Designing a minibinder against a DUF721 domain-containing protein

The target, a DUF721 domain-containing protein from a candidate division TA06 bacterium: MERIGKILDSLVDTLGLKKKINEEKVMALWEKAVNRRVAERTRPIKIQGSKLLVEVSGSSWRNELIFLKPELIRKLNSMVGRVVIDDIIFVAGAGPDSQG

The starting design, a 93-residue minibinder: SPEEAEQQRVLTLAEGRAPAREVEAKYGGASEMGRRFVEKFREIVEKFEITKADVFLLILQYKIQSRRGKAAFNKWMRKLSEKMAEALARAAQ

The site begins with the target's Met1, Glu2 and Arg3, in a loop. A helical stretch follows, presenting hydrophobic Ile4, Ile7, Leu8, Leu11, Val12, Leu15, Leu17 and Ile21 along with charged Lys20, Glu24 and Lys25. The binder meets it mainly through its fourth and fifth helices and a loop around position 49.

Every structure and every shift in binding described here comes from computation, not measurement. Each trial makes changes to the binder and compares the result with the parent, the best design so far.

Introduced together in trial 1, Ile44→Gln, Glu49→Gln, Leu57→Gly and Lys79→Phe give a predicted affinity that is badly compromised. The variant has no reliable docked structure, so only the old contacts offer clues. In the parent, Ile44 rests on target Ile4, Glu49 forms backbone hydrogen bonds with target Glu2 and Ile4, and Leu57 covers target Leu8 and Ile21. Lys79 makes little contact. Glycine at 57 may both leave a cavity and destabilize the helix.

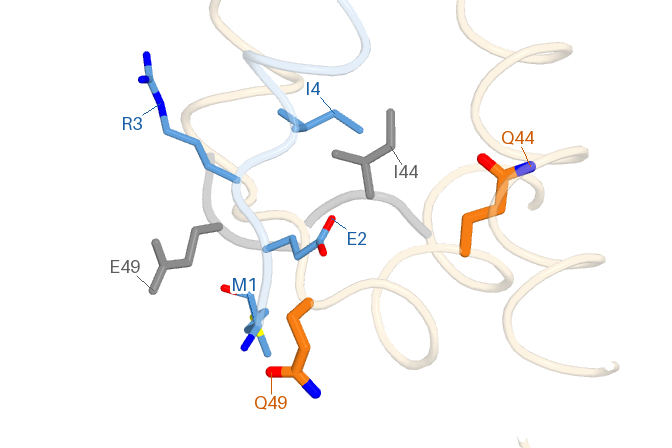
Glu49→Gln and Ile44→Gln, overlaid on the parent's pose near target Met1 to Ile4, with old side chains gray, new ones orange and target residues blue. In every panel, a dashed line is a polar contact in that particular model; the text counts only contacts that most of the models share.

Trial 2's variant, with Leu11→Val, Leu58→His and Lys83→Gln, should bind much less tightly than the parent. Again its placement is uncertain. The binder's Leu11 ordinarily touches target Leu29 and Lys32, Leu58 lies against target Leu8, and Lys83 meets target Ile7, Ser10 and Leu11. Polar histidine beside a leucine is a plausible culprit, though the changes cannot be separated.

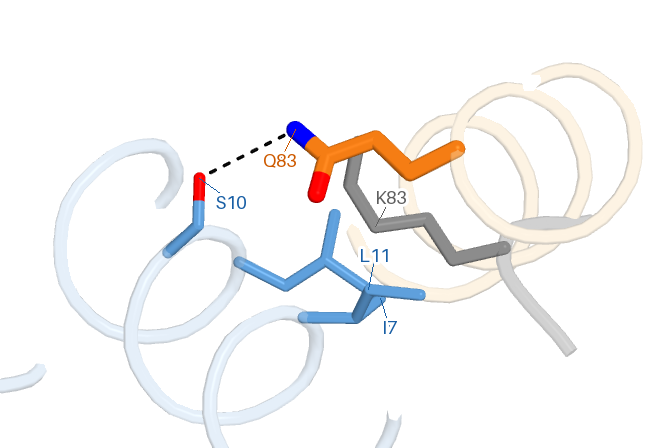
Lys83→Gln beside target Ile7, Ser10 and Leu11.

With Gln61→Met and Lys79→Leu in trial 3, predicted affinity rises. Position 61, in the fourth helix, trades a hydrogen bond to the backbone of target Leu8 for packing against target Leu11 and Val12. Leu79, in the fifth helix, settles on target Leu15, which lysine only brushed. Better hydrophobic coverage seems to outweigh the lost bonds, including one from Lys83 to target Ser10. Both changes are carried forward.

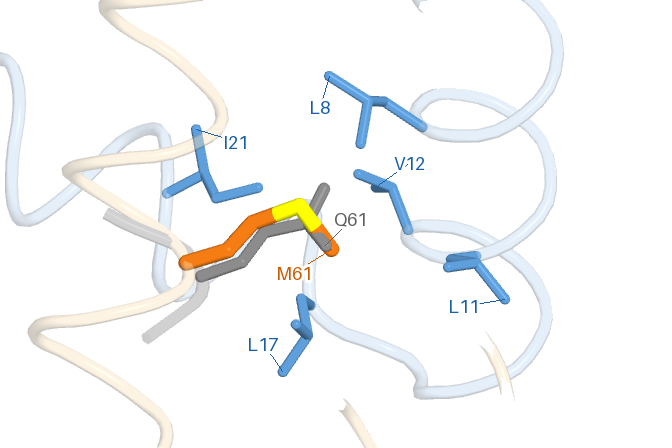
Gln61→Met among target Leu8, Leu11, Val12, Leu17 and Ile21.

Versus this new parent, trial 4's combination of Val10→Pro, Pro19→Ala, Gln65→Val and Lys83→Gln is predicted to bind better. The contacts explain little. Binder positions 10 and 19 have no lasting contact with the target, Val65 draws back from target Leu17, and Gln83 touches target Ile7 as lysine did. Ala87 does gain contact with target Glu2, and removing a proline from the second helix may steady the fold. All four changes stay.

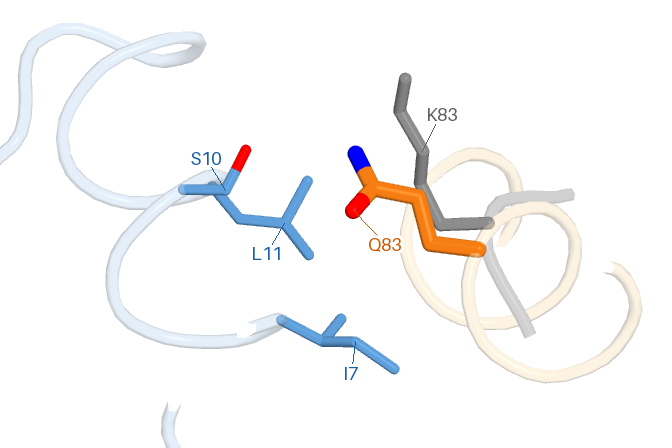
Lys83→Gln with target Ile7, Ser10 and Leu11.

In trial 5, Glu49→Trp, Leu60→Val, Met61→Trp and Gln83→Tyr are expected to lower affinity. Yet Trp49 adds a hydrogen bond to the backbone of target Met1, Tyr83 adds one to target Thr14, and Val60 keeps leucine's partners. Trp61 reaches target Leu15, Leu17 and Ile21 but leaves Leu8, while binder Leu57 loses target Val12. The large rings may disturb the fit, a reminder that more contact need not mean a better design.

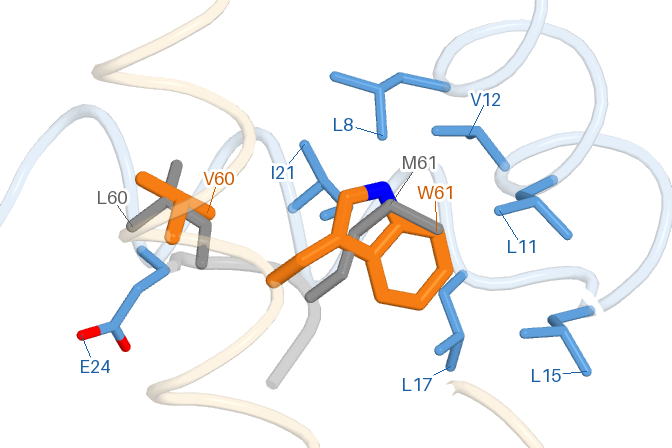
Met61→Trp and Leu60→Val along the target's surface from Leu8 to Glu24.

Swap in Ile44→Phe, Leu60→Asp, Arg67→Lys and Met84→Ala for trial 6, and the modelled binder ends up weaker. Leu60 lay against target Ile21, Glu24 and Lys25, whereas aspartate brings a negative charge close to Glu24. Lys67 also fails to keep arginine's salt bridge to that glutamate, so attraction probably gives way to repulsion. Phe44 still touches target Ile4, but the small Ala84 no longer does.

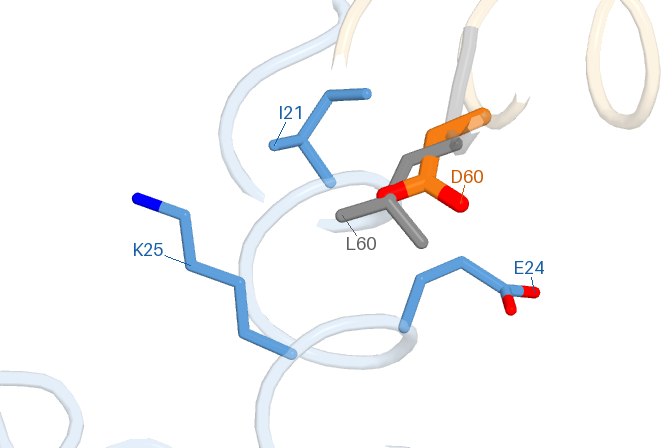
Leu60→Asp facing target Ile21, Glu24 and Lys25.

Trial 7 introduces Ile44→Pro, Glu49→Asp, Asp54→Asn and Gln83→Met, and computed affinity suffers severely. No dependable complex emerges. Asparagine lacks the charge behind Asp54's salt bridge to target Arg3, and proline could distort the third helix where Ile44 meets target Ile4. Either might unsettle the neighboring loop at 49, though the change at 83, by target Ile7, cannot be excluded.

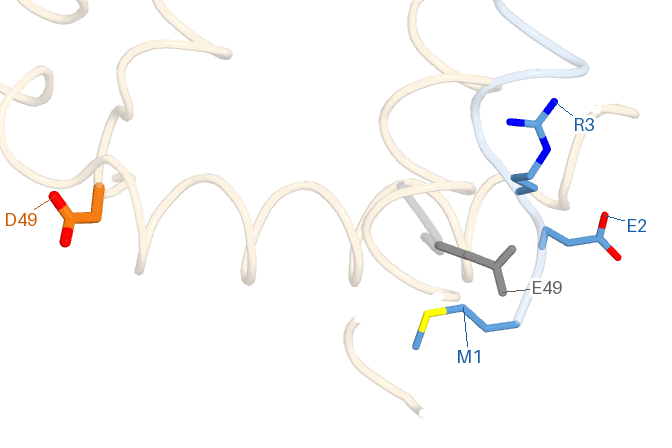
Glu49→Asp, overlaid on the parent's pose beside target Met1, Glu2 and Arg3.

The Pro10→Val, Leu79→Lys and Gln83→Leu variant of trial 8 should bind about as well as the parent, which is retained. Binder position 10 remains out of contact. Lys79 touches target Leu11 and Leu15 just as leucine does, presumably through the hydrocarbon part of its side chain, and Leu83 adds target Leu11 to its contact with Ile7. These positions appear to allow some latitude.

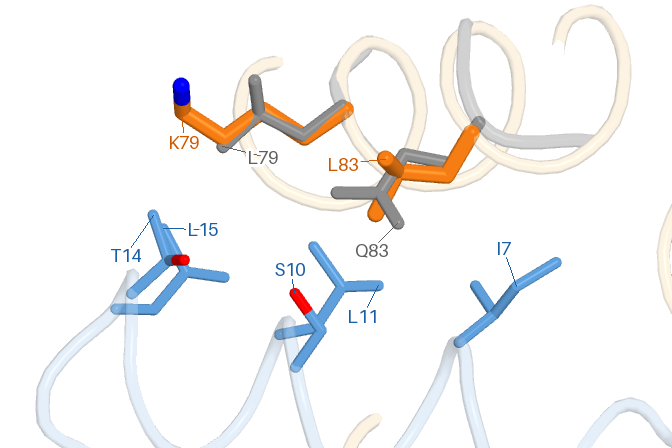
Leu79→Lys and Gln83→Leu beside target Ile7, Leu11 and Leu15.

With trial 9's Ile44→Lys, Lys47→Val, Leu57→Met and Ile64→Tyr, modelled affinity falls sharply. Met57 loses target Val12, and Tyr64 shifts from target Ile21 and Glu24 toward Leu17. Nearby, Leu60 loses target Ile21 and Met61 loses target Leu11, suggesting a poorer fit along the fourth helix. Lys44 also sets a charged residue against hydrophobic target Ile4, while position 47 still only grazes target Met1.

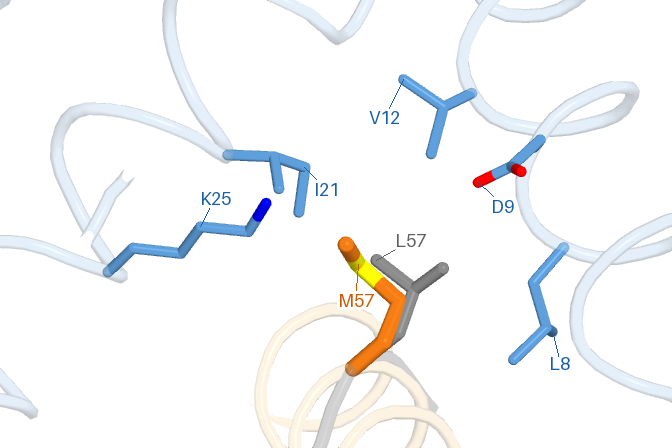
Leu57→Met near target Leu8, Val12 and Ile21.

Against the parent, trial 10's Leu60→Phe, Ala87→Ser and Ala91→Glu variant is predicted to bind about equally well, and is not kept. Phe60 leaves target Ile21 and reaches Ala28, while binder Phe56 loses target Lys25 and Ala28. Lys63 gains a salt bridge to target Glu24. Ser87 and Glu91 both hydrogen-bond to target Glu2, but Glu91 also brings a like charge near it. Gains and losses may simply cancel.

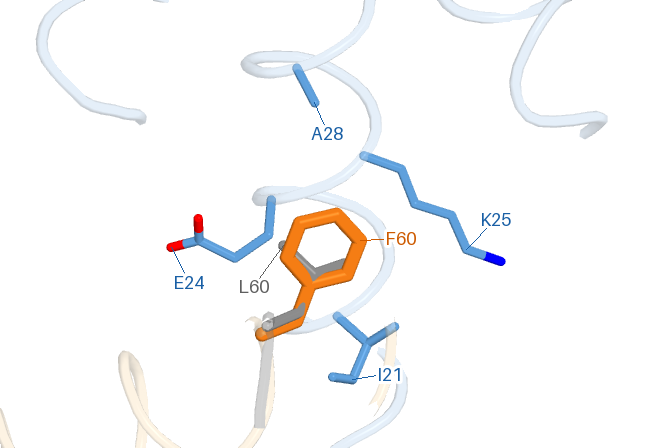
Leu60→Phe beside target Ile21, Glu24, Lys25 and Ala28.

In trial 11, Glu49→Asn, Thr51→Asp and Leu58→Ser are expected to cut affinity drastically. The variant cannot be placed on the target with confidence. In the parent, Glu49 pairs with the target's backbone and Thr51 just skims target Arg3, so the loop changes are hard to judge. Serine is too small and polar to cover target Leu8 as Leu58 does, a likely cost that echoes trial 2.

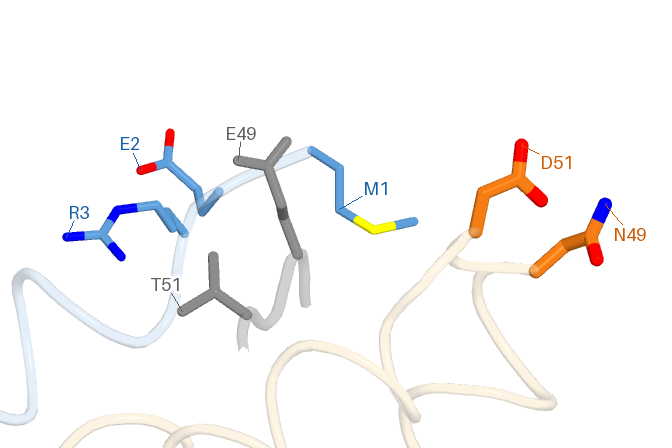
Glu49→Asn and Thr51→Asp, overlaid on the parent's pose near target Met1, Glu2 and Arg3.

Swap in Lys47→His, Glu49→Tyr and Leu60→Ser for trial 12, and the result is a stronger predicted binder. His47, like lysine, hardly meets target Met1. Tyr49 keeps the backbone hydrogen bonds and adds packing against target Glu2. Ser60 gives up target Ile21 and Lys25 but stays on Glu24, which now also touches Phe56 and forms a salt bridge with Lys63. A small, uncharged side chain may leave these neighbors room. The three changes join the parent together.

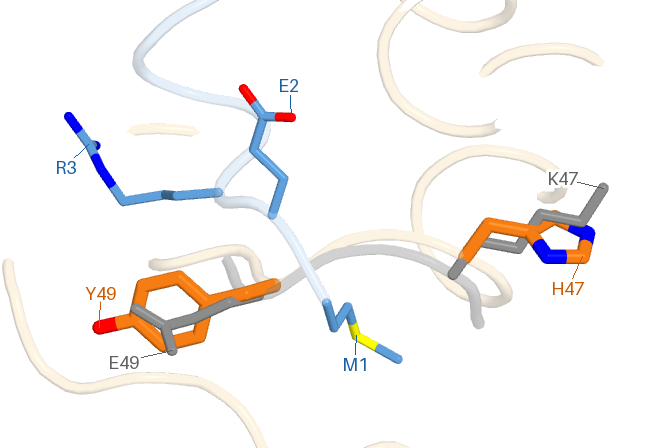
Glu49→Tyr and Lys47→His beside target Met1, Glu2 and Arg3.

Introduced in trial 13, Tyr49→Glu, Ser60→Met and Gln83→Leu give a reduced computed affinity. Glu49 forms a salt bridge with target Arg3 but loses packing on target Met1 and Glu2, and Arg90's salt bridge to Glu2 disappears. Met60 touches target Glu24 while Phe56 loses it, perhaps through crowding. Leu83 again picks up target Leu11, as it did without net cost in trial 8.

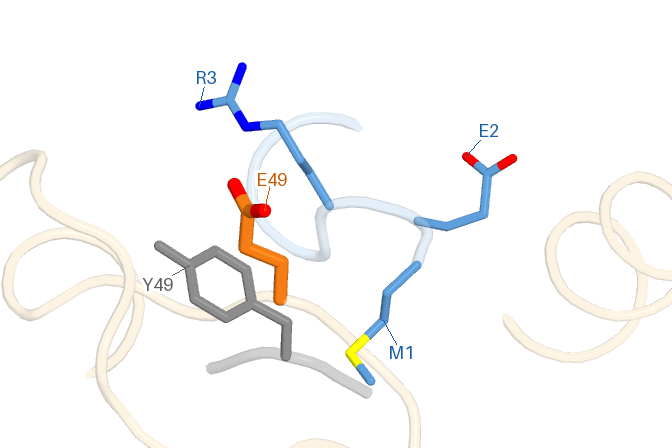
Tyr49→Glu with target Met1, Glu2 and Arg3.

Trial 14's variant, carrying Ala14→Glu, Ser60→Met, Lys63→Asn and Gln83→Leu, should bind far less tightly than the parent. Binder position 14 stays off the interface, and Leu83 behaves as before. Neutral Asn63 loses the salt bridge to target Glu24, Met60 turns toward target Ile21 and Lys25, and Phe56 loses both Glu24 and Lys25. A weakened hold around Glu24 is the likeliest reading.

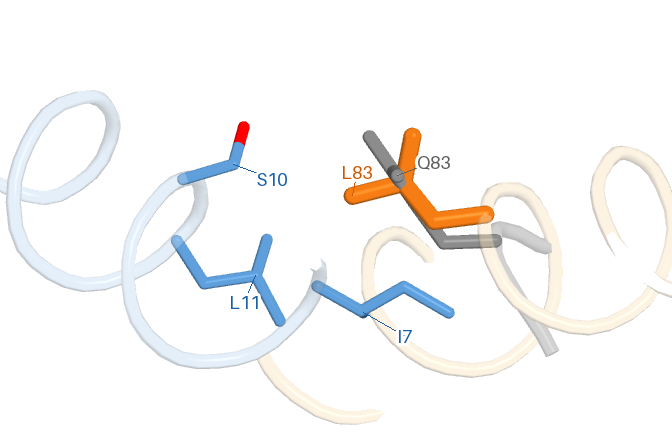
Gln83→Leu next to target Ile7, Ser10 and Leu11.

With Tyr49→Glu and Met61→Gln in trial 15, predicted affinity stays roughly where it was, and the parent stands. Glu49 has less packing than tyrosine but preserves the backbone pairing. Gln61 gives up packing on target Leu8, Leu11 and Val12, keeps Leu17, and regains its hydrogen bond to the Leu8 backbone. Both residues arrived in improved designs, yet here neither seems essential.

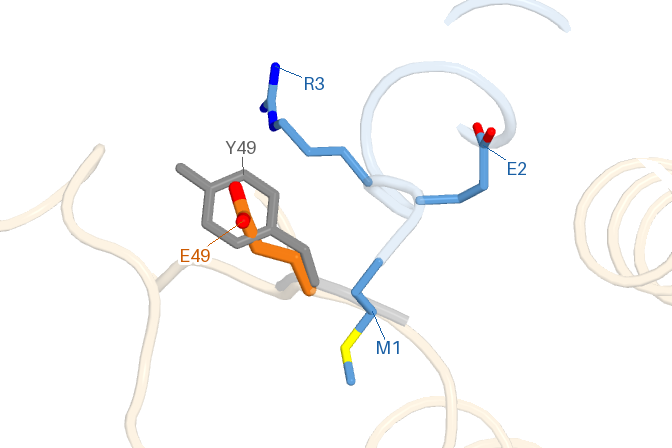
Tyr49→Glu against target Met1, Glu2 and Arg3.

Versus the parent, trial 16's Tyr49→Leu, Leu57→Phe, Leu79→Val and Met84→Phe variant is predicted to bind far worse. Leu49 keeps the backbone bonds but stops packing against target Glu2. The shorter Val79 loses target Leu15, and Phe84 loses target Ile4. Phe57 retains leucine's partners and adds target Lys25, though its ring may be too bulky. Every new residue is hydrophobic, so shape probably matters as well.

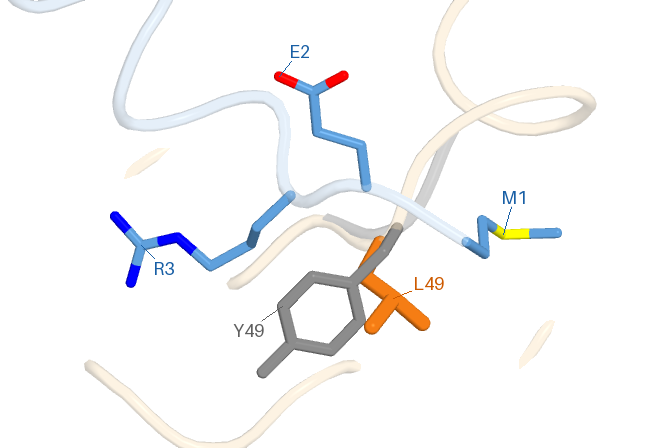
Tyr49→Leu near target Met1, Glu2 and Arg3.

In trial 17, His47→Lys, Tyr49→Glu and Ile64→Ala are expected to leave affinity essentially intact, and none is adopted. Position 47 stays marginal. Glu49 forms a salt bridge with target Arg3, while Arg90 loses its bridge to target Glu2. Ala64 keeps target Lys20 but loses Ile21, and Leu79 loses target Leu15. In possible compensation, Val65 meets target Leu17 and Arg68 hydrogen-bonds to the backbone of target Leu15 and Gly16.

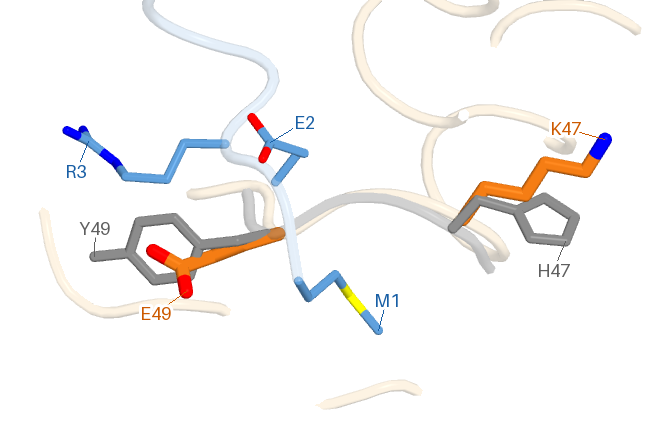
Tyr49→Glu and His47→Lys beside target Met1, Glu2 and Arg3.

Swap in Phe56→Leu and Ile64→Trp for trial 18, and the modelled binder becomes much weaker. Leu56 holds none of phenylalanine's contacts with target Glu24, Lys25 and Ala28. Trp64 leaves target Ile21 and hydrogen-bonds to Glu24, as Ser60 now does, while Lys63's salt bridge vanishes. The new bonds apparently cannot replace the lost packing and charge pairing.

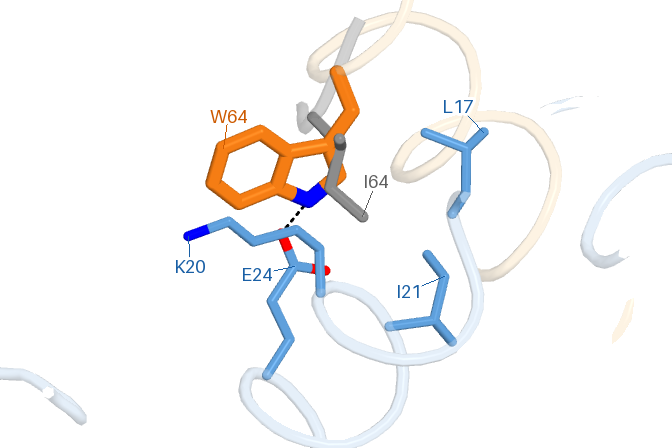
Ile64→Trp among target Leu17, Lys20, Ile21 and Glu24.

The best design overall comes from trial 12 and includes the changes from trials 3 and 4. It is predicted to bind far better than the starting design, through a confidently modelled interface.

Its sequence: SPEEAEQQRPLTLAEGRAAAREVEAKYGGASEMGRRFVEKFREIVEHFYITKADVFLLISMYKIVSRRGKAAFNKWMRLLSEQMAEALARAAQ

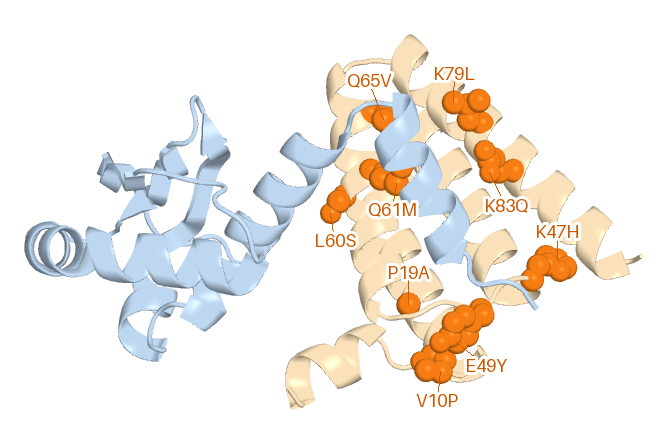
The final complex, with the target pale blue, the binder pale orange and side chains that differ from the start as orange spheres.

The predictions favor a well-fitted hydrophobic face against this target, though combined changes make each position's role an inference. Binder Ile44, Phe48, Ile50 and Met84 surround target Ile4, Leu57 and Leu58 cover target Leu8, and Lys75, Trp76, Leu79 and Leu80 meet target Leu11 or Leu15. Every variant altering 44, 57, 58 or 84 is predicted to bind worse, so these aliphatic side chains are best kept.

At the edges, the predictions favor backbone pairing at 49, where tyrosine or glutamate serves, and complementary charges: Asp54 for target Arg3, Lys63 for target Glu24 and, less critically, Arg90 for target Glu2. They also favor aromatic Phe56 against target Lys25 and Ala28, with a small, neutral serine at 60. There is room for methionine or glutamine at 61, leucine or lysine at 79, and isoleucine or alanine at 64.

They argue against polar residues at 58, a negative charge beside target Glu24, and large aromatic rings at 57, 61 or 64, even where those rings add contacts.